# Fitting a nanobody to a leucine-rich repeat domain, one variant at a time

One arginine gives this site its character: it is the only positively charged residue in a patch made mostly of greasy and small polar side chains. The patch belongs to a leucine-rich repeat-containing N-terminal plant-type domain-containing protein from the mimosoid clade. The binder is a nanobody, a single antibody domain that usually grips its target through three loops, CDR1, CDR2 and CDR3. Every structure and every ranking below was computed; nothing was measured at the bench.

Target: MFSSSLATEEANGLLKWKASLTNKSQAILSSWNGTDPCTHWKGITCDESMSVSTINLTKLGLQGTLHNLNFSSFTKLRVFDISCNEFSGTIPS

Starting nanobody: QVQLQESGGGLVQPGGSLRLSCAASGTIFIFYDMGWYRQAPGKERELVASITIIGRTEYAESVEGRFTISRDNVKNTLYLQMNSLKPEDTAMYYCRDEVFESWGQGTQVTVSS

Modelled complex:
Amino acid sequence: MFSSSLATEEANGLLKWKASLTNKSQAILSSWNGTDPCTHWKGITCDESMSVSTINLTKLGLQGTLHNLNFSSFTKLRVFDISCNEFSGTIPS
Amino acid sequence: QVQLQESGGGLVQPGGSLRLSCAASGTIFIFYDMGWYRQAPGKERELVASITIIGRTEYAESVEGRFTISRDNVKNTLYLQMNSLKPEDTAMYYCRDEVFESWGQGTQVTVSS
Repeated sequence: MFSSSLATEEANGLLKWKASLTNKSQAILSSWNGTDPCTHWKGITCDESMSVSTINLTKLGLQGTLHNLNFSSFTKLRVFDISCNEFSGTIPS
Repeated sequence: QVQLQESGGGLVQPGGSLRLSCAASGTIFIFYDMGWYRQAPGKERELVASITIIGRTEYAESVEGRFTISRDNVKNTLYLQMNSLKPEDTAMYYCRDEVFESWGQGTQVTVSS
């Protein structure tokens, strides 16, 4: 429960971002459900503390923006790769 | 894969300032931890500053308070603001992608009176 509360916050952040994407993108990310992003979520890798460390979604045909994604929620994140998709709009700074 | 190009180096007097830039190309919408390193003649390449994808920074003791690392994820560019430069800061400065371990070609900084 202790470390899973951080993973739950990370899961909620990812689910909020997923919901802002196109319907086709949401279907591509259908494995993104529940409160544990470290198990079965496409493109998600966690470190030994069960915190999200890598988000790799390259070449998935995703479409939308990064508007609703807050990187500061992912304190262990080292890589965020969404290359070779159809994203547009502003990039978080 | 990731191509890194440094710029902004040059000759500057002690006490002066320079701003280095590192443009990442070939990989749009990839974000990862980055760092600035330097190598003075006859010395090992050493870490100067690092910044994580979420903006947390760390500095070598010798530059803390004088140098500031920052990143612009929109422009996919890493910066190093160097203030109060000293002759011992003279070195070739390199940016580095800390995940895939790619290096730039380097930009020379020379601090001389």

Residues are numbered sequentially along each chain, not by an antibody scheme. The arginine is Arg78 of the target. Its neighbors include Leu77, Val79, Phe80 and Ile82, all hydrophobic, and Asp81, which is negatively charged. The starting nanobody had no trustworthy predicted pose on the target, so its contacts could not be read. Each variant was compared with the incumbent, the best design so far.

1. The first variant carried two CDR1 substitutions, isoleucine 30 to leucine and aspartate 33 to glutamine. It was inferior by the score, and the incumbent stayed. The first swap trades one greasy side chain for another of the same size, while the second removes a negative charge and keeps a polar group. Neither design had a dependable pose, so the contacts cannot say which change mattered.

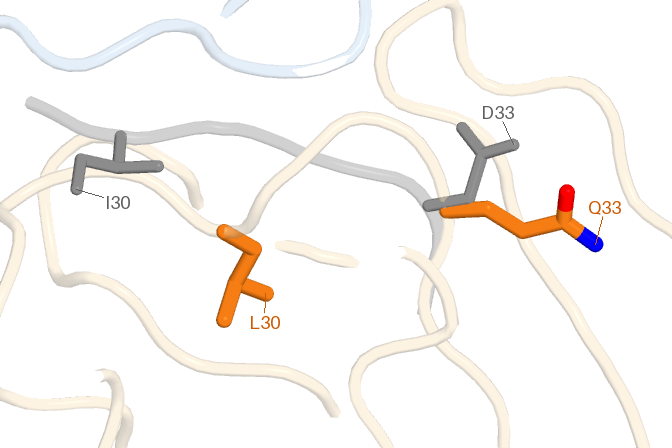
Isoleucine 30 to leucine and aspartate 33 to glutamine, with old side chains in gray, new ones in orange and blue reserved for target residues, none of which is close enough to be drawn. Each close-up shows one of several predicted models, with close polar atoms joined by dashes; some don't hold up in repeat predictions, and the text doesn't count them.

2. Next came isoleucine 28 to phenylalanine in CDR1 and isoleucine 53 to proline in CDR2. The variant was predicted to bind worse than the incumbent, which was kept. Phenylalanine adds an aromatic ring at 28, whereas proline stiffens the backbone at 53 and cannot offer a backbone N–H for hydrogen bonding. That stiffness may have hurt, but with no reliable pose on either side this remains a guess.

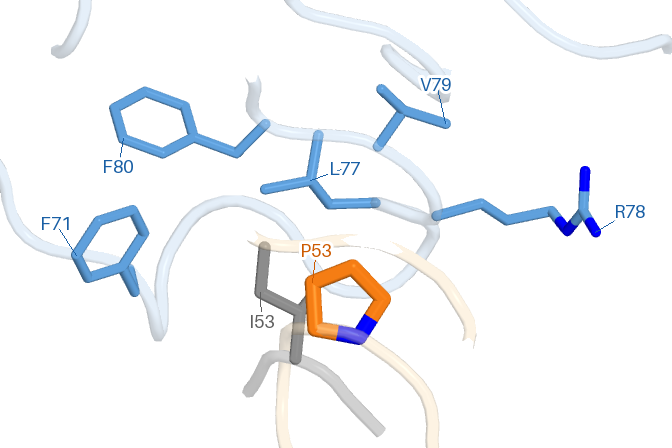
Isoleucine 53 to proline, shown near the target's Phe71, Leu77, Arg78, Val79 and Phe80.

3. This variant paired tyrosine 32 to tryptophan in CDR1 with valine 99 to aspartate in CDR3. By the score it was inferior, so neither substitution was carried forward. Tryptophan is bulkier than tyrosine, and aspartate puts a charge where valine had been greasy. Either could disturb a hydrophobic contact, but the poses were too uncertain to show whether one existed.

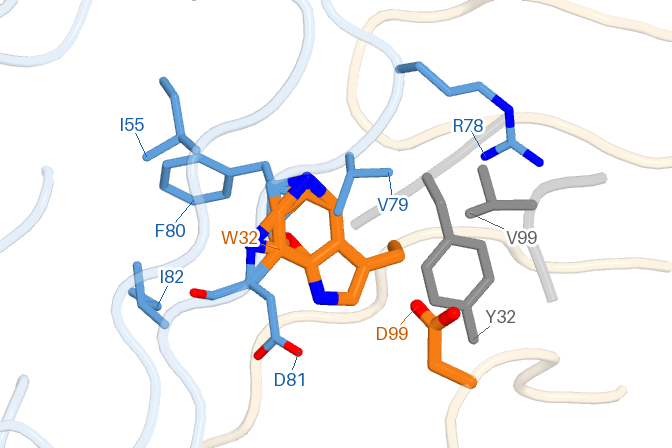
Tyrosine 32 to tryptophan and valine 99 to aspartate, with target residues including Arg78, Val79, Phe80 and Asp81.

4. Isoleucine 53 to tyrosine, in CDR2, was combined with valine 99 to methionine, in CDR3. The modelled interaction got weaker, and the incumbent held its place. Tyrosine brings a large ring and a hydroxyl to position 53; methionine keeps position 99 hydrophobic but makes it longer and more flexible. No contacts could be trusted before or after, so the drop has no structural explanation here.

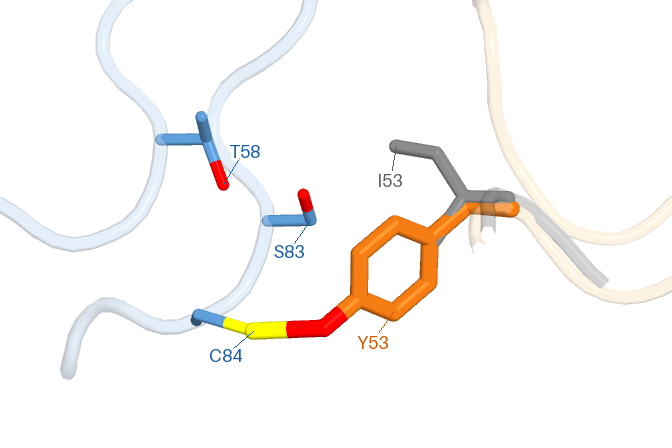
Isoleucine 53 to tyrosine, with the target's Thr58, Ser83 and Cys84 drawn.

5. Three substitutions were made together, one in each loop: phenylalanine 31 to leucine, isoleucine 54 to phenylalanine and glutamate 98 to threonine. The result was predicted to bind worse, and all three were dropped. In effect the variant removed an aromatic ring from CDR1, added one to CDR2 and took a negative charge out of CDR3. With three changes and no clear pose, none can be singled out.

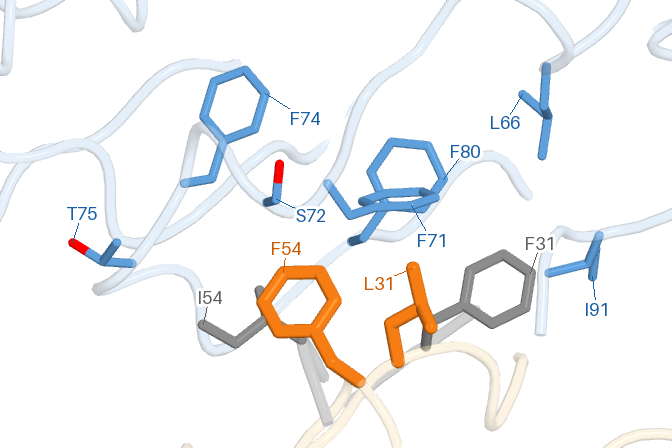
Phenylalanine 31 to leucine and isoleucine 54 to phenylalanine, near target residues including Leu66, Phe71, Phe74 and Ile91.

6. Here isoleucine 28 became histidine and isoleucine 30 became serine, both in CDR1, while glutamate 98 in CDR3 became aspartate. The score was essentially unchanged, and the incumbent was retained. Two greasy side chains had turned polar, while the CDR3 change kept the negative charge on a shorter side chain. The absence of a confident pose leaves open whether these effects were small or canceled out.

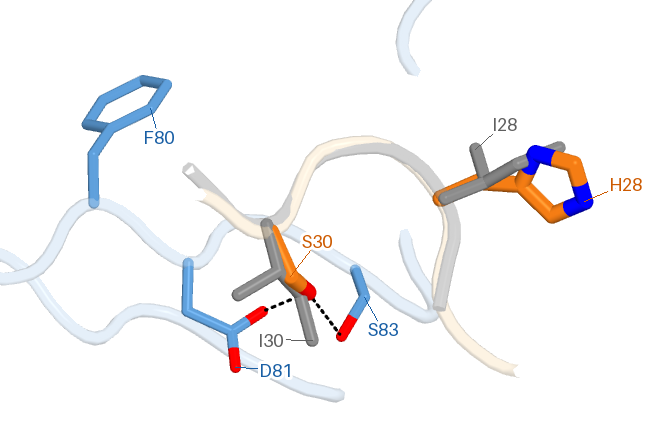
Isoleucine 28 to histidine and isoleucine 30 to serine, with the target's Phe80, Asp81 and Ser83.

7. Two aromatic residues of CDR1 were changed: phenylalanine 29 to tyrosine and phenylalanine 31 to leucine. The variant was superior by a wide margin and became the incumbent, carrying both substitutions forward. It also had a readable pose. Tyr29 rested against the target's Leu66, Ile82 and Ile91, its side chain hydrogen-bonded to the backbone of Gly89, and its backbone paired with that of Ile82. Leu31 sat against Phe71 and Ile91, with a backbone hydrogen bond to Phe80. Tyrosine's added hydroxyl plausibly helped, since phenylalanine has no group to make the Gly89 bond, but the two changes were never separated.

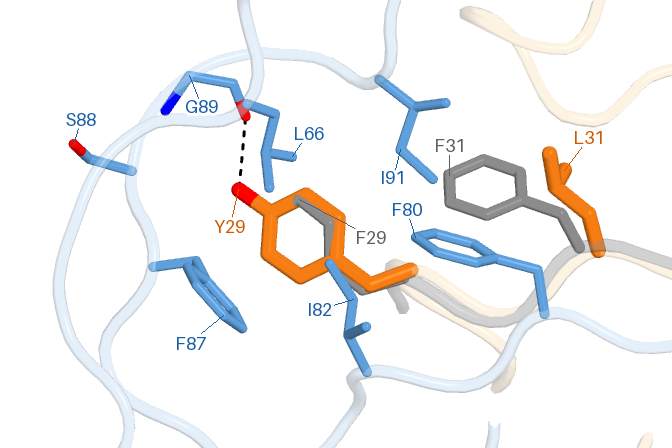
Phenylalanine 29 to tyrosine and phenylalanine 31 to leucine, among the target's Leu66, Phe80, Ile82, Gly89 and Ile91.

8. Three CDR1 positions changed at once: tyrosine 29 to lysine, leucine 31 to tyrosine and aspartate 33 to histidine. The variant was far inferior, and the incumbent stood. In the incumbent, Tyr29 and Leu31 filled the greasy surface described above, and Asp33 formed a salt bridge with the target's Arg78. The new pose was not reliable enough to show replacements for these contacts. Losing aspartate's negative charge opposite an arginine probably hurt, though the other two changes may have mattered as much.

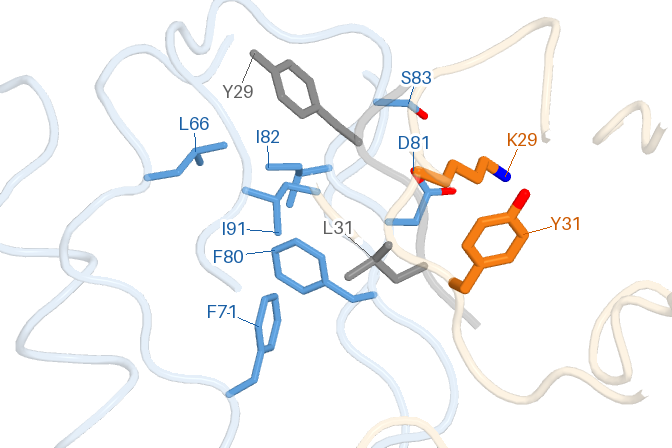
Tyrosine 29 to lysine and leucine 31 to tyrosine, laid onto the earlier design's pose, with Leu66, Phe71, Phe80, Ile82 and Ile91 of the target.

9. A single CDR1 substitution, tyrosine 32 to valine, was tested alone. It was predicted to bind better, and Val32 joined the incumbent. Tyr32 had made only slight contact with the target's Arg78; Val32 packed against Val79 instead. Nearby, Ile28 gained contact with Thr90 and framework Val74 with Ser93, while Leu31 lost its contact with Phe71. A compact greasy side chain seems to suit the neighboring valine better than a large ring with a polar tip.

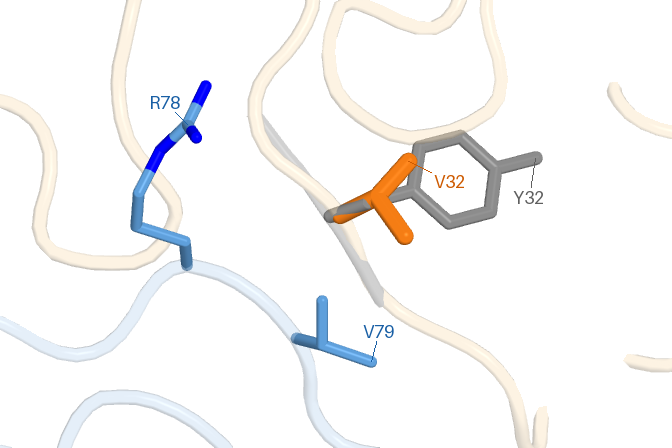
Tyrosine 32 to valine, beside the target's Arg78 and Val79.

10. This variant combined isoleucine 30 to arginine in CDR1, isoleucine 53 to valine in CDR2 and glutamate 101 to glycine in CDR3. The modelled interaction got stronger, and all three substitutions were carried forward. Ile30 had touched the target's Asp81 and Ser83; Arg30 kept to Asp81 and added a salt bridge. Val53 still covered Leu77 and Arg78 but gave up Val79, and position 101 had no steady contact either way. Leu31 also regained Phe71. The new pairing of opposite charges is the likeliest help, though the three changes were not tested apart.

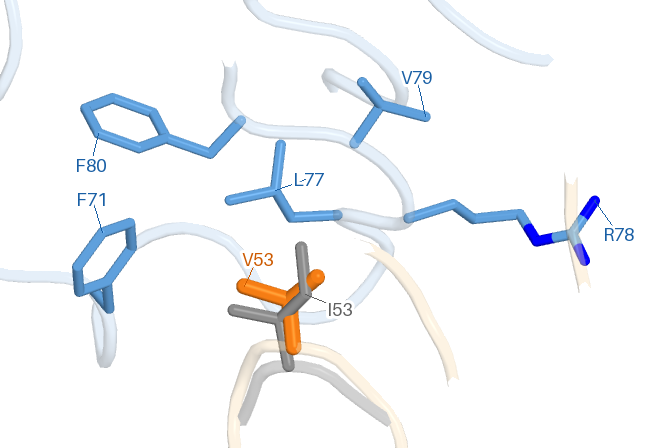
Isoleucine 53 to valine, near the target's Phe71, Leu77, Arg78, Val79 and Phe80.

11. Tyrosine 29 to valine and leucine 31 to phenylalanine, both in CDR1, came with isoleucine 54 to asparagine in CDR2. The variant was predicted to bind much worse, leaving the incumbent in place. Tyr29 had by now added Ser83 to its contacts, and Ile54 packed against the target's Thr75. No dependable pose remained to show what the new side chains did. Valine cannot make tyrosine's side-chain hydrogen bond to Gly89, which may be part of the loss.

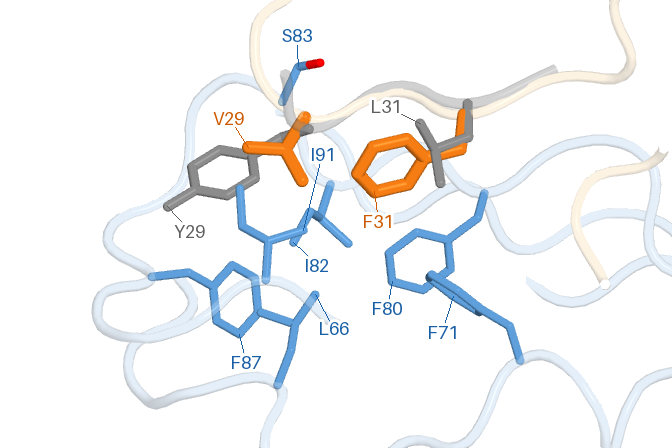
Tyrosine 29 to valine and leucine 31 to phenylalanine, with target residues including Leu66, Phe71, Ile82 and Ile91.

12. Both changes fell in CDR2: valine 53 to alanine and arginine 56 to lysine. By the score the variant was far inferior, and neither was kept. Ala53 still touched the target's Arg78 but no longer Leu77, while Lys56 lost the hydrogen bond that Arg56's side chain had made to the backbone of Thr75. Ile54 picked up Leu77, yet Phe100 of CDR3 let go of Val79. Alanine's smaller greasy surface may account for some of the drop; the arginine change could account for the rest.

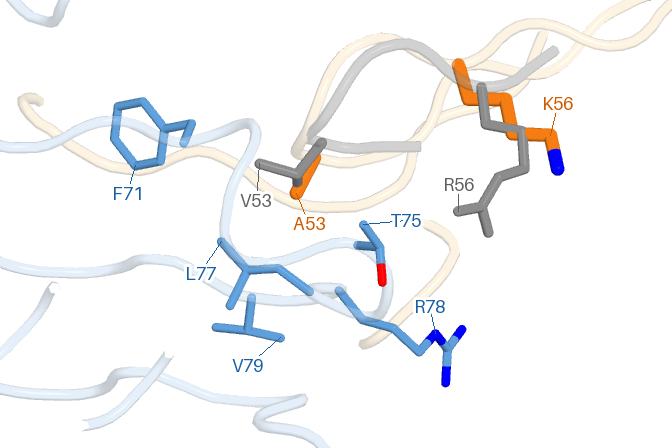
Valine 53 to alanine and arginine 56 to lysine, with the target's Phe71, Thr75, Leu77, Arg78 and Val79.

13. Tyrosine 29 to leucine in CDR1 was joined by isoleucine 54 to valine in CDR2. The modelled interaction became much weaker, so the incumbent was unchanged. Leu29 kept the backbone hydrogen bond with Ile82 and still packed on Ile82 and Ile91, but it lost Leu66, Ser83 and the bond to Gly89. Val54 exchanged Thr75 for Phe71 and Phe74. Leucine is greasy enough for this surface but has no polar group, a plausible though unisolated reason for the fall.

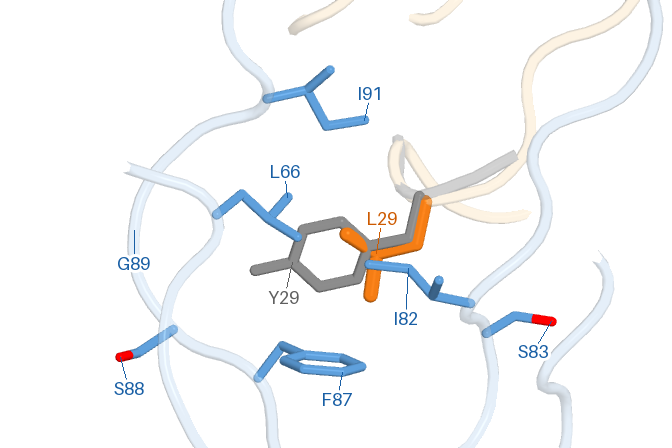
Tyrosine 29 to leucine, with the target's Leu66, Ile82, Ser83, Gly89 and Ile91.

14. Three CDR1 substitutions arrived together: threonine 27 to tyrosine, tyrosine 29 to phenylalanine and valine 32 to aspartate. The variant was far inferior by the score and was set aside. Phe29 kept its ring against the target, touching Phe87 and Thr90 as well as Leu66, Ile82 and Ile91, but the side-chain hydrogen bond to Gly89 was gone. Tyr27 lost Thr27's contact with Ser83, and Asp32 only grazed Arg78 and Val79. A charge replacing a greasy side chain beside Val79 is one likely cost among several.

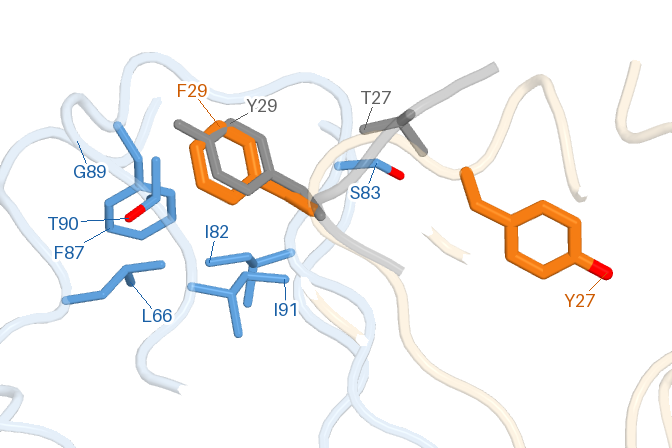
Threonine 27 to tyrosine and tyrosine 29 to phenylalanine, near target residues including Leu66, Ile82, Ser83, Gly89 and Ile91.

15. Isoleucine 28 to valine and tyrosine 29 to serine were neighboring changes in CDR1. Predicted binding was much worse, and the incumbent remained. Val28 exchanged its packing on Thr90 for a backbone hydrogen bond to Ser83. Ser29 kept the backbone pairing with Ile82 but touched little else, losing Leu66, Ile91 and the Gly89 bond. Serine has a hydroxyl but is too small to replace tyrosine's greasy ring, which probably explains much of the lost contact.

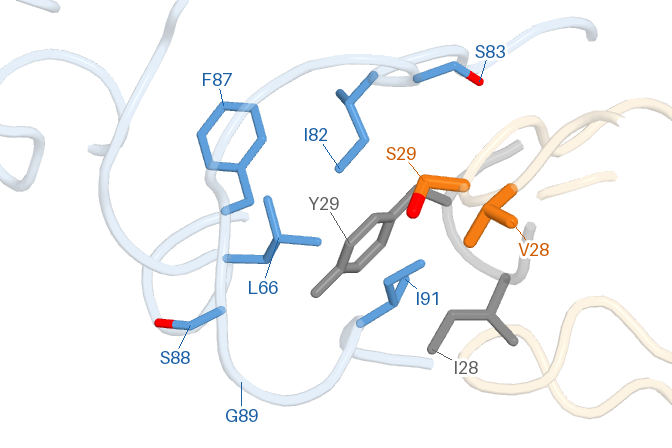
Isoleucine 28 to valine and tyrosine 29 to serine, with the target's Leu66, Ile82, Ser83, Gly89 and Ile91.

16. Tyrosine 29 to aspartate was paired with aspartate 33 to glutamate, again in CDR1. This variant, too, was far inferior, and neither substitution was adopted. Asp29 held the backbone bond with Ile82 but lost Leu66, Ile91 and Gly89, and its negative charge lay close to the target's Asp81. Glu33 preserved the salt bridge and backbone bond with Arg78, though not the packing. Repulsion between like charges at position 29 is a reasonable suspect.

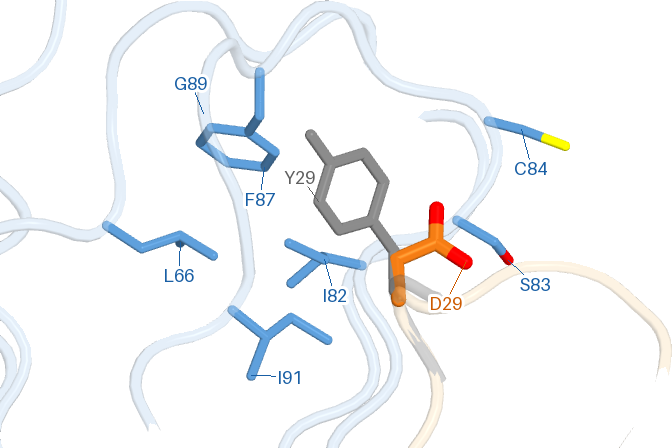
Tyrosine 29 to aspartate, with target residues including Leu66, Ile82, Ser83, Gly89 and Ile91.

The best design overall was therefore the variant from the tenth trial, ranked far above the starting nanobody, with a moderately confident predicted interface. It differs from the start at positions 29, 30, 31, 32, 53 and 101.

Final nanobody: QVQLQESGGGLVQPGGSLRLSCAASGTIYRLVDMGWYRQAPGKERELVASITVIGRTEYAESVEGRFTISRDNVKNTLYLQMNSLKPEDTAMYYCRDEVFGSWGQGTQVTVSS

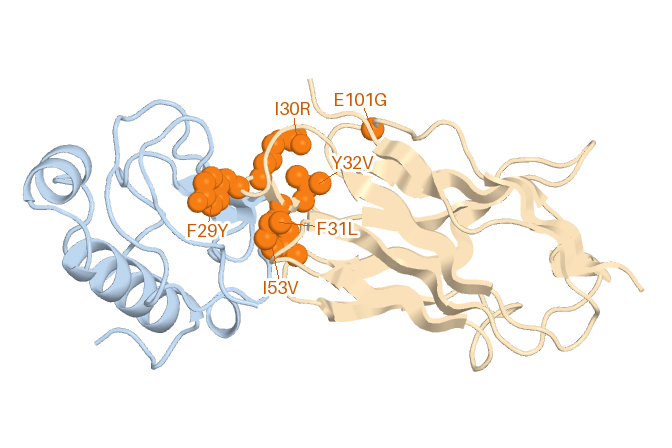
The whole final complex, with the target in pale blue, the binder in pale orange and the side chains that differ from the start as orange spheres.

What does this target want from a binder? The predictions favor a CDR1 that does most of the work. Position 29 calls for a side chain both aromatic and able to hydrogen-bond: tyrosine reaches the greasy patch of Leu66, Ile82 and Ile91 as well as the backbone of Gly89. Lysine, valine, leucine, phenylalanine, serine and aspartate all appeared there in far inferior variants, though always with other changes. Leucine looks suitable at 31, where tyrosine and phenylalanine fared badly in company.

Position 32 offers the cleanest lesson, because valine improved the prediction on its own; a bulky ring or a charge is best avoided there. The charges should be matched: a positive side chain at 30 to meet Asp81, and aspartate at 33 to meet Arg78. The benefit of arginine 30 was not isolated, and glutamate's salt bridge at 33 did not rescue a variant that had also lost Tyr29.

CDR2 plays a supporting part. A mid-sized greasy residue such as valine seems right at 53, isoleucine at 54 covers Thr75, and arginine at 56 can bond to that threonine's backbone. In CDR3, Val99 and Phe100 add greasy contact around Val79. Above all, the predictions advise against trading Tyr29 for a side chain that keeps only half of its chemistry.